Client: The target is protein GrpE from unclassified Candidatus Dependentiae: MINDQENNINNEQDNVKQDNNVQVDNCKIELDSIKNQLLRVNADFDNFKKRVSKERSEWEDLARFAVIEDILPIFDDFERAVELSKSSVDEKNKSWIDGFEIIYKNFKKMLDALNVKEVDCSGDFNPEFHEALMQVESESHKTGEIVLVLNKGYALNGKVIRHARVSVAK

The starting design is a 72-residue minibinder: PSEEDKQRILNSVRGIKEMAEELGSGVKDTLKKLENKPEAEEVKKAIEIIADKFDDYIEKLEKLEKLIEELN

Backbone model:
Amino acid sequence: MINDQENNINNEQDNVKQDNNVQVDNCKIELDSIKNQLLRVNADFDNFKKRVSKERSEWEDLARFAVIEDILPIFDDFERAVELSKSSVDEKNKSWIDGFEIIYKNFKKMLDALNVKEVDCSGDFNPEFHEALMQVESESHKTGEIVLVLNKGYALNGKVIRHARVSVAK
Amino acid sequence: PSEEDKQRILNSVRGIKEMAEELGSGVKDTLKKLENKPEAEEVKKAIEIIADKFDDYIEKLEKLEKLIEELN
Repeated sequence: MINDQENNINNEQDNVKQDNNVQVDNCKIELDSIKNQLLRVNADFDNFKKRVSKERSEWEDLARFAVIEDILPIFDDFERAVELSKSSVDEKNKSWIDGFEIIYKNFKKMLDALNVKEVDCSGDFNPEFHEALMQVESESHKTGEIVLVLNKGYALNGKVIRHARVSVAK
Repeated sequence: PSEEDKQRILNSVRGIKEMAEELGSGVKDTLKKLENKPEAEEVKKAIEIIADKFDDYIEKLEKLEKLIEELN
């Protein structure tokens, strides 16, 4: 049973009738109170360390987000150049197309090395992952489905770096 | 931010810069393969723009490295 002596030293209700056993019991109660205070301080310190470590991780991710976000328009431009090269019909001169495919594969390797994942656009519009630029009529899509992907979206560690820019069926 | 946080961010930026330098070098190598291919003129122009954008991106990362190094 916990008594008033563990709660607070401010509470001086000390009408002491002294004997030797009372002195020993009071010292034991004070020692237990100090042990409990040390346990609470250790727990508070551990919680503080966890919070600091989490904040450091968030700052690193923010810096990486900004740097990675800036390279994505270059990926967009390169994907368009690859598609342009594929529409070129001269099979005799396709050796330079192999160079594009190697560079494109290396782009994808860079994204993989950074844990950057492409946003899924195969279903319904979801504003967490997609930005709707326009609504279009489509007989092959239900209202709210993504019709066209105008720019790919990307995420790092489950957080969106850039939303996919899409058209949505009306 | 601590010196450890600053160094982690620097290492991340430098790693991304190194990958971008490799990609930019590959783009320039592909551009050289297009020098003798007049039928590829439109694609060559697009690749030249991309090569320039890689150079600009790398320059931005170098400036960012300097700014981070000068913190504290």

Where do they meet?

Consultant: The binder's two helices cover a long helical surface of the target. Its hydrophobic stretch includes V67, I71, I74, F78, W96, F100, F107 and M110, bordered by charged R56, E60, D70 and D77. All structures and binding effects here are computed predictions, not experimental measurements.

Client: Take binder changes L34->M/K53->L/F54->Y. L34 touches target W96 and F100, K53 meets I74 and pairs with D77, and F54 contacts I74 and F107.

Consultant: This mutant ranks far lower than the parent, meaning the best design so far. It has no reliable placement. Losing the salt bridge or burying a hydroxyl could be responsible.

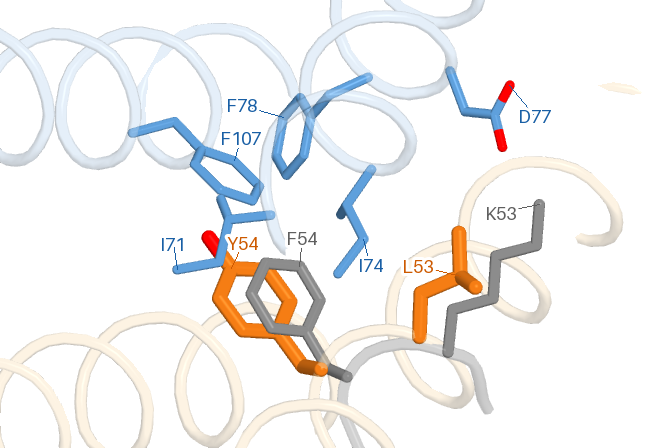
F54->Y and K53->L near target I74, D77 and F107, with old side chains gray, new ones orange and target residues blue. These views use one predicted model apiece and draw its polar contacts as dashes; the text goes by what most predictions agree on, which may be fewer bonds.

Client: What about R8->Q/E42->Y? Binder R8 lies against target E60, near the like-charged R56, while E42 touches target L84.

Consultant: Predicted affinity falls sharply, and the binding geometry is uncertain. Removing a repulsion might seem helpful, so the old contacts don't explain this.

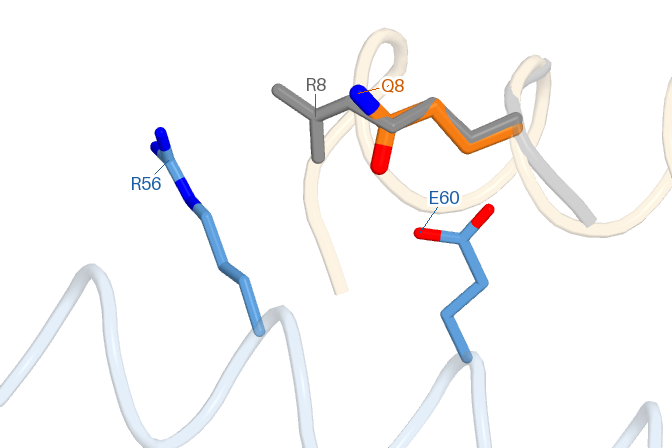
R8->Q overlaid on the parent's pose, beside target R56 and E60.

Client: And E42->R/F54->H, where the glutamate meets target L84 and the phenylalanine meets I74 and F107?

Consultant: A large predicted loss, with no dependable pose. Histidine, like tyrosine, may be too polar for that patch, though neither is tested alone.

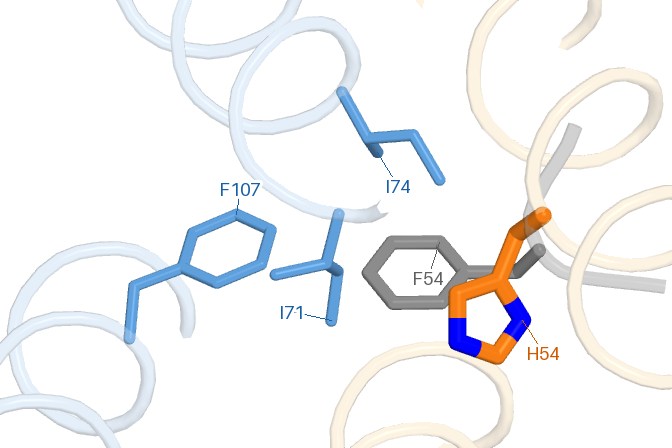
F54->H overlaid on the parent's pose, among target I71, I74 and F107.

Client: Consider D5->E/T30->I/E42->K. D5 forms a salt bridge with target R56, T30 touches F100, and E42 touches L84.

Consultant: The ranking is about level, so the parent stays. I30 reaches target G99 and I103 as well as F100, but E5 touches R56 without the bridge and K42 only grazes L84. These effects may cancel.

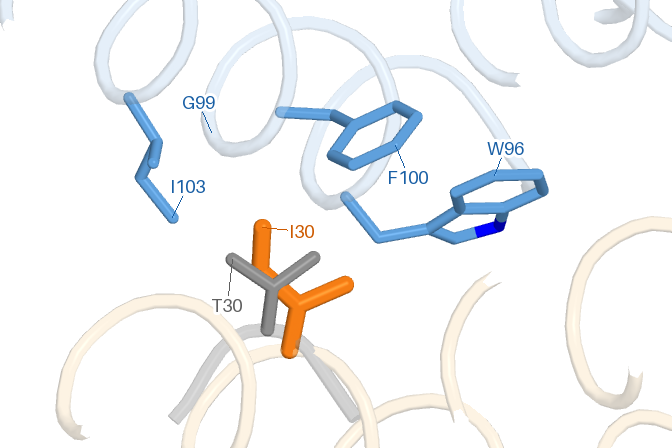
T30->I with target W96, G99, F100 and I103.

Client: How about V27->Y/L34->V/L64->H? V27 and L64 brush target I103 and V67 respectively, and L34 rests on W96 and F100.

Consultant: It is predicted to impair binding severely. No trustworthy complex emerges, so crowding by tyrosine and valine's shorter reach are only possibilities.

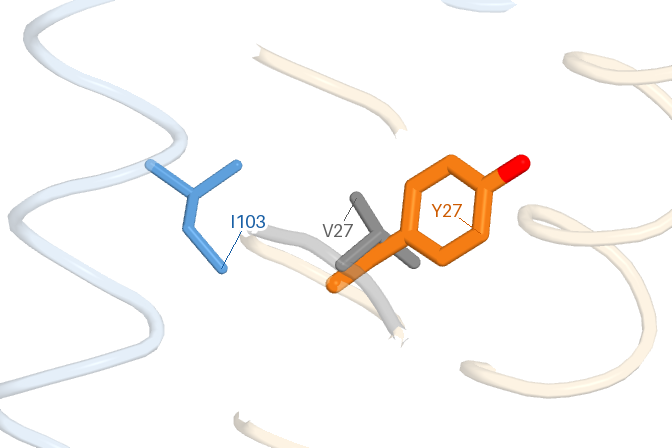
V27->Y beside target I103.

Client: In S2->L/I50->E, the serine has no lasting contact, and the isoleucine sits against target D77 and F78.

Consultant: That ranks far lower and cannot be placed with confidence. A carboxylate beside acidic D77 and nonpolar F78 is the likelier culprit.

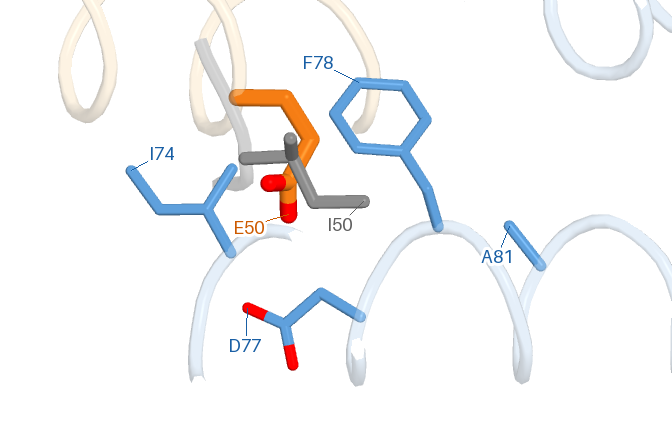
I50->E near target I74, D77, F78 and A81.

Client: What of D5->E/I9->V/A20->L? D5 pairs with target R56, I9 skims E60 and A63, and A20 hardly reaches I71.

Consultant: A predicted gain, making this the parent. L20 nestles against target I71 and M110, V9 meets W59, and E5 only brushes W59. Binder Y57 trades packing against I74 for V67, while P1 loses W59 and V43 loses F100. Leucine plausibly fills hydrophobic space that alanine leaves empty, but its contribution isn't isolated.

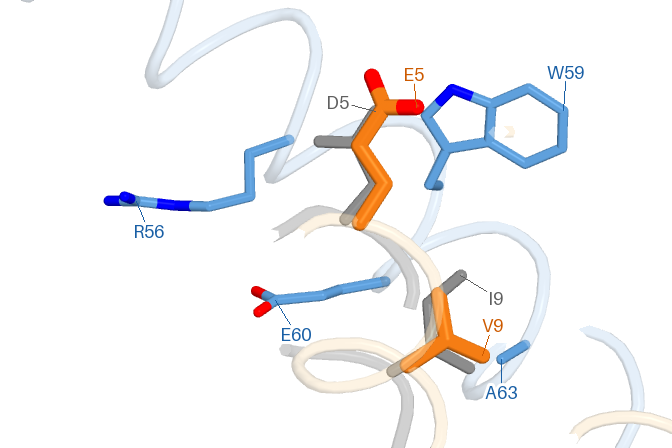
D5->E and I9->V with target R56, W59, E60 and A63.

Client: Take K37->W/E42->F/I50->M. K37 lies on target W96, E42 now grazes L84, and I50 contacts D77 and F78.

Consultant: Predicted affinity falls steeply, leaving no credible pose. All three replacements are hydrophobic, so their shape may be the problem.

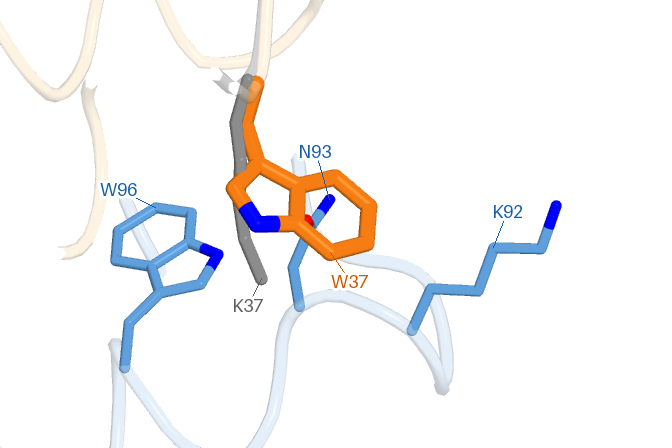
K37->W overlaid on the parent's pose, near target K92, N93 and W96.

Client: And P1->M/Y57->E/L67->F? Binder P1 and L67 have no stable contacts. Y57 touches target V67, D70 and I71, hydrogen bonding to D70 and the V67 backbone.

Consultant: It ranks far higher and becomes the parent. M1 meets target W59, E57 lies against I71 and I74, and F67 makes no lasting contact. Binder S12 swaps a hydrogen bond to R64 for contact with E60. The new packing may help, but E57 gives up hydrogen bonds and sits near like-charged D70, so the contacts don't explain so large a predicted gain.

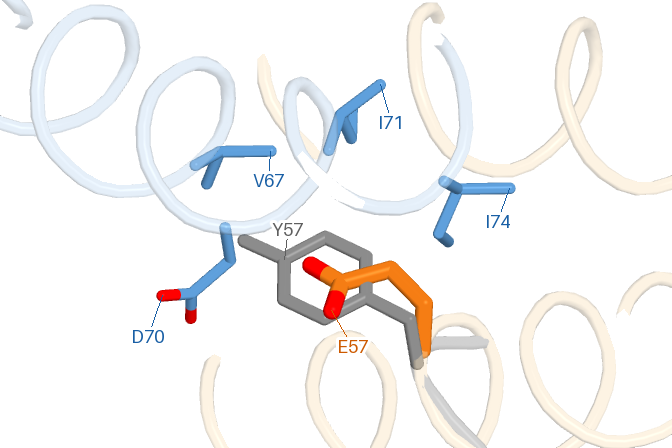
Y57->E near target V67, D70, I71 and I74, with the old binder overlaid on the new pose.

Client: What about E5->Q/E57->W? E5 now rests on target W59, and E57 on I71 and I74 near D70.

Consultant: The predicted loss is large, with the placement unresolved. Tryptophan may be too bulky here, even though tyrosine can be accommodated.

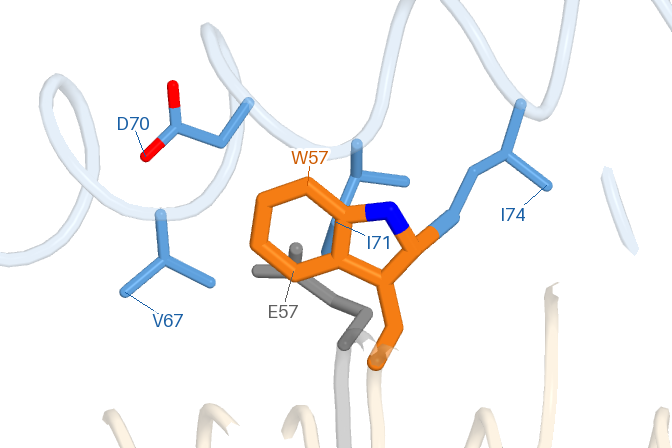
E57->W with target V67, D70, I71 and I74.

Client: Consider E5->T/R8->K/L34->Y. E5 touches target W59, R8 now forms a salt bridge with E60, and L34 touches W96.

Consultant: This ranks much lower. T5 keeps W59, and Y34 keeps W96 while hydrogen bonding to target S95, but K8 scarcely reaches E60. Binder K33 and K37 lose W96, and E42 loses L84. Those losses may outweigh the new packing by binder V27, L31 and E39.

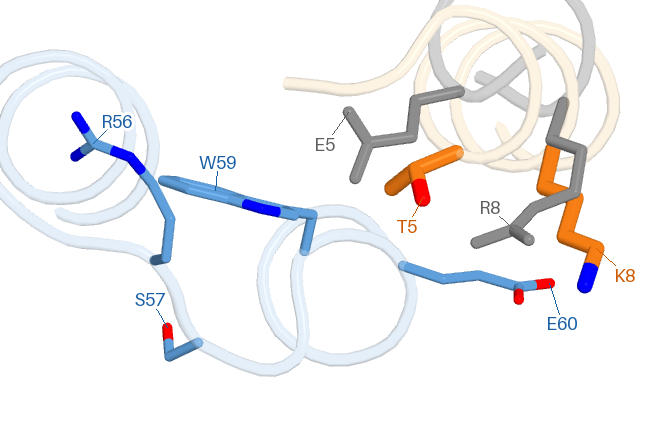
E5->T and R8->K near target R56, S57, W59 and E60.

Client: How about T30->I/A40->V? T30 contacts target F100, and A40 just grazes W96.

Consultant: Predicted affinity rises, and both changes carry forward. I30 spans target G99, F100 and I103, and V40 settles against W96, although binder R8 loses its bridge to E60. Fuller hydrophobic cover probably helps. The earlier mutant with T30->I ranks level, so its companions or the parent seem to matter.

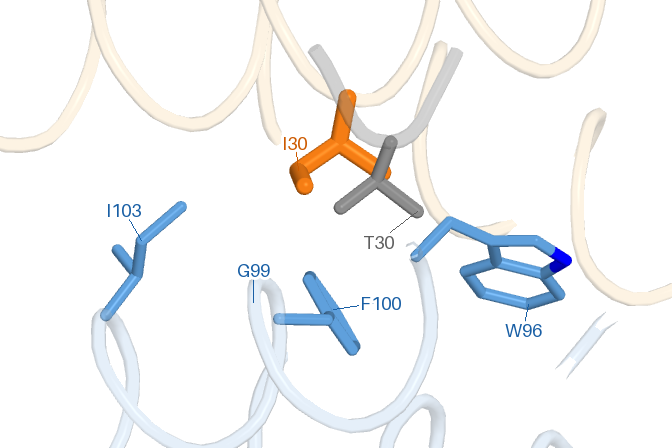
T30->I beside target W96, G99, F100 and I103.

Client: Take L23->P/G26->Y/L64->V. L23 lies on target N106 and F107, G26 brushes I103, and L64 brushes V67.

Consultant: These are predicted to impair binding greatly. Y26 engages target I103, but P23 keeps only F107 and V64 has no steady partner. Binder I30 also loses G99, and K33 loses W96. Proline lacks a backbone hydrogen bond donor and may distort the helix.

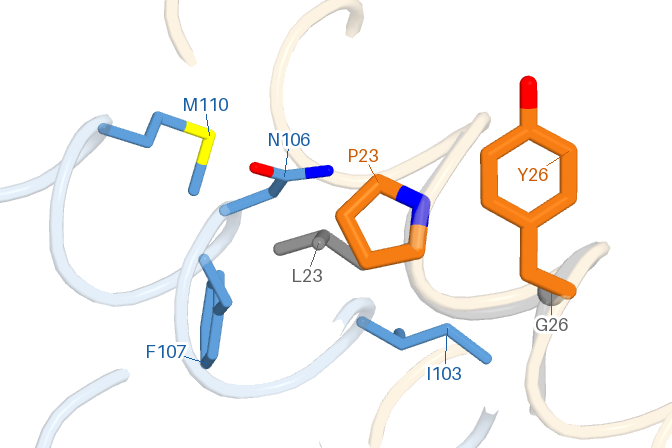
L23->P and G26->Y with target I103, N106, F107 and M110.

Client: And S2->N/A46->V? S2 has no regular partner, while A46 lightly touches target A81 and L84.

Consultant: Predicted affinity is essentially unchanged, and the parent stays. V46 presses against target A81 and N2 skims R56, apparently adding too little to matter.

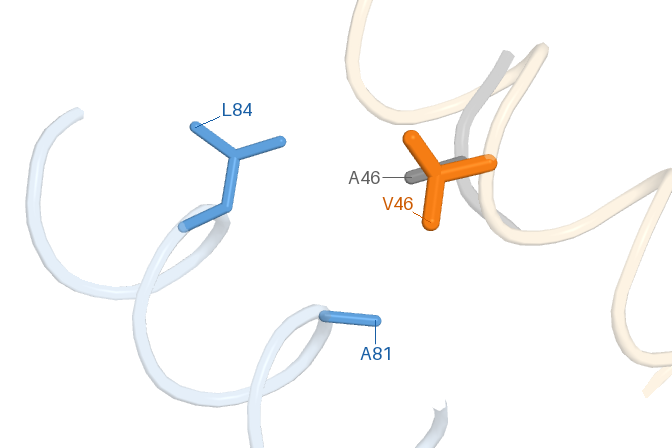
A46->V beside target A81 and L84.

Client: What of R8->W/I50->R/L71->D? R8 is near target R56, I50 touches D77 and F78, and L71 has no stable contact.

Consultant: A large predicted loss, without a reliable pose. Arginine could in principle pair with target D77, but this spot may need isoleucine's compact, branched shape, which would also fit the glutamate and methionine results.

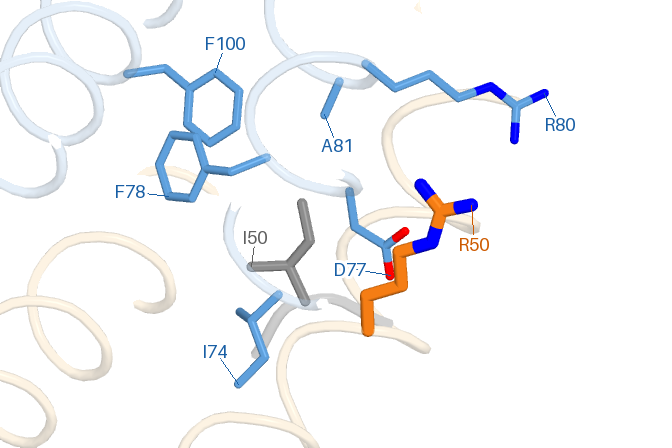
I50->R overlaid on the parent's pose, near target I74, D77, F78 and R80.

Client: Consider Q7->K/V43->I/L71->I. Only V43 has steady contacts, with target L84, S85 and W96.

Consultant: It ranks about the same and isn't kept. I43 has the same partners, K7 and I71 of the binder have none, and binder S12 loses contact with target R64. The extra carbon at 43 seems merely tolerated.

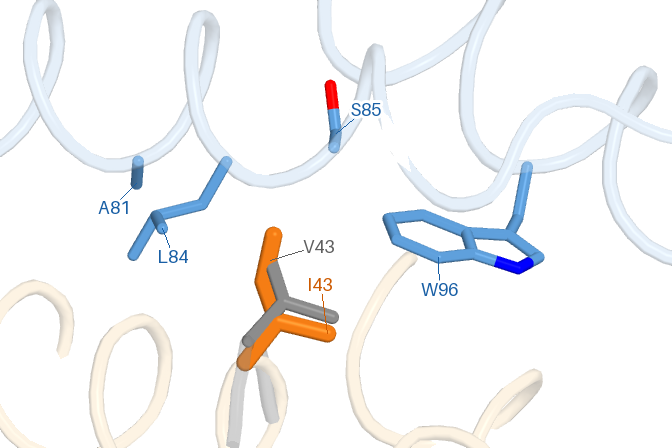
V43->I among target A81, L84, S85 and W96.

Client: Which design is best overall?

Consultant: The one carrying P1->M/D5->E/I9->V/A20->L/T30->I/A40->V/Y57->E/L67->F, which ranks far higher than the start and has a confidently predicted interface: MSEEEKQRVLNSVRGIKEMLEELGSGVKDILKKLENKPEVEEVKKAIEIIADKFDDEIEKLEKLEKFIEELN

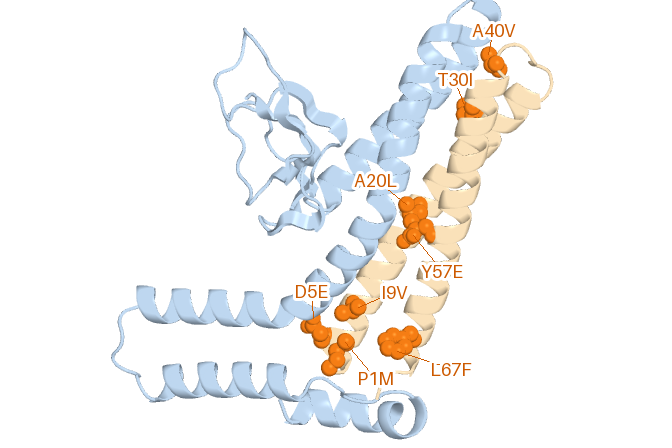
The final complex, with the target pale blue, the binder pale orange and side chains that differ from the start as orange spheres.

Client: So what does this target want from a binder?

Consultant: The predictions favor closely fitted hydrophobic side chains along both helices. On the first, aliphatic I16, L20, L23 and I30 cover target V67, I71, F107 and F100 respectively, with M19 against M110. On the second, branched I50 and aromatic F54 meet target F78, while K53 pairs with D77. Binder L34, K37, V40 and V43 surround target W96, and M1 and V9 meet W59. Glutamate is the best-ranked option tried at 57, for unclear reasons.

They disfavor polar replacements at binder 50 and 54, proline at 23, and tryptophan at 37 or 57. Every mutant replacing R8 or L34 also ranks far lower. Since the changes always come in groups, these preferences are inferences, but modest aliphatic enlargement at lightly packed positions generally fares better than adding large aromatics to the interface.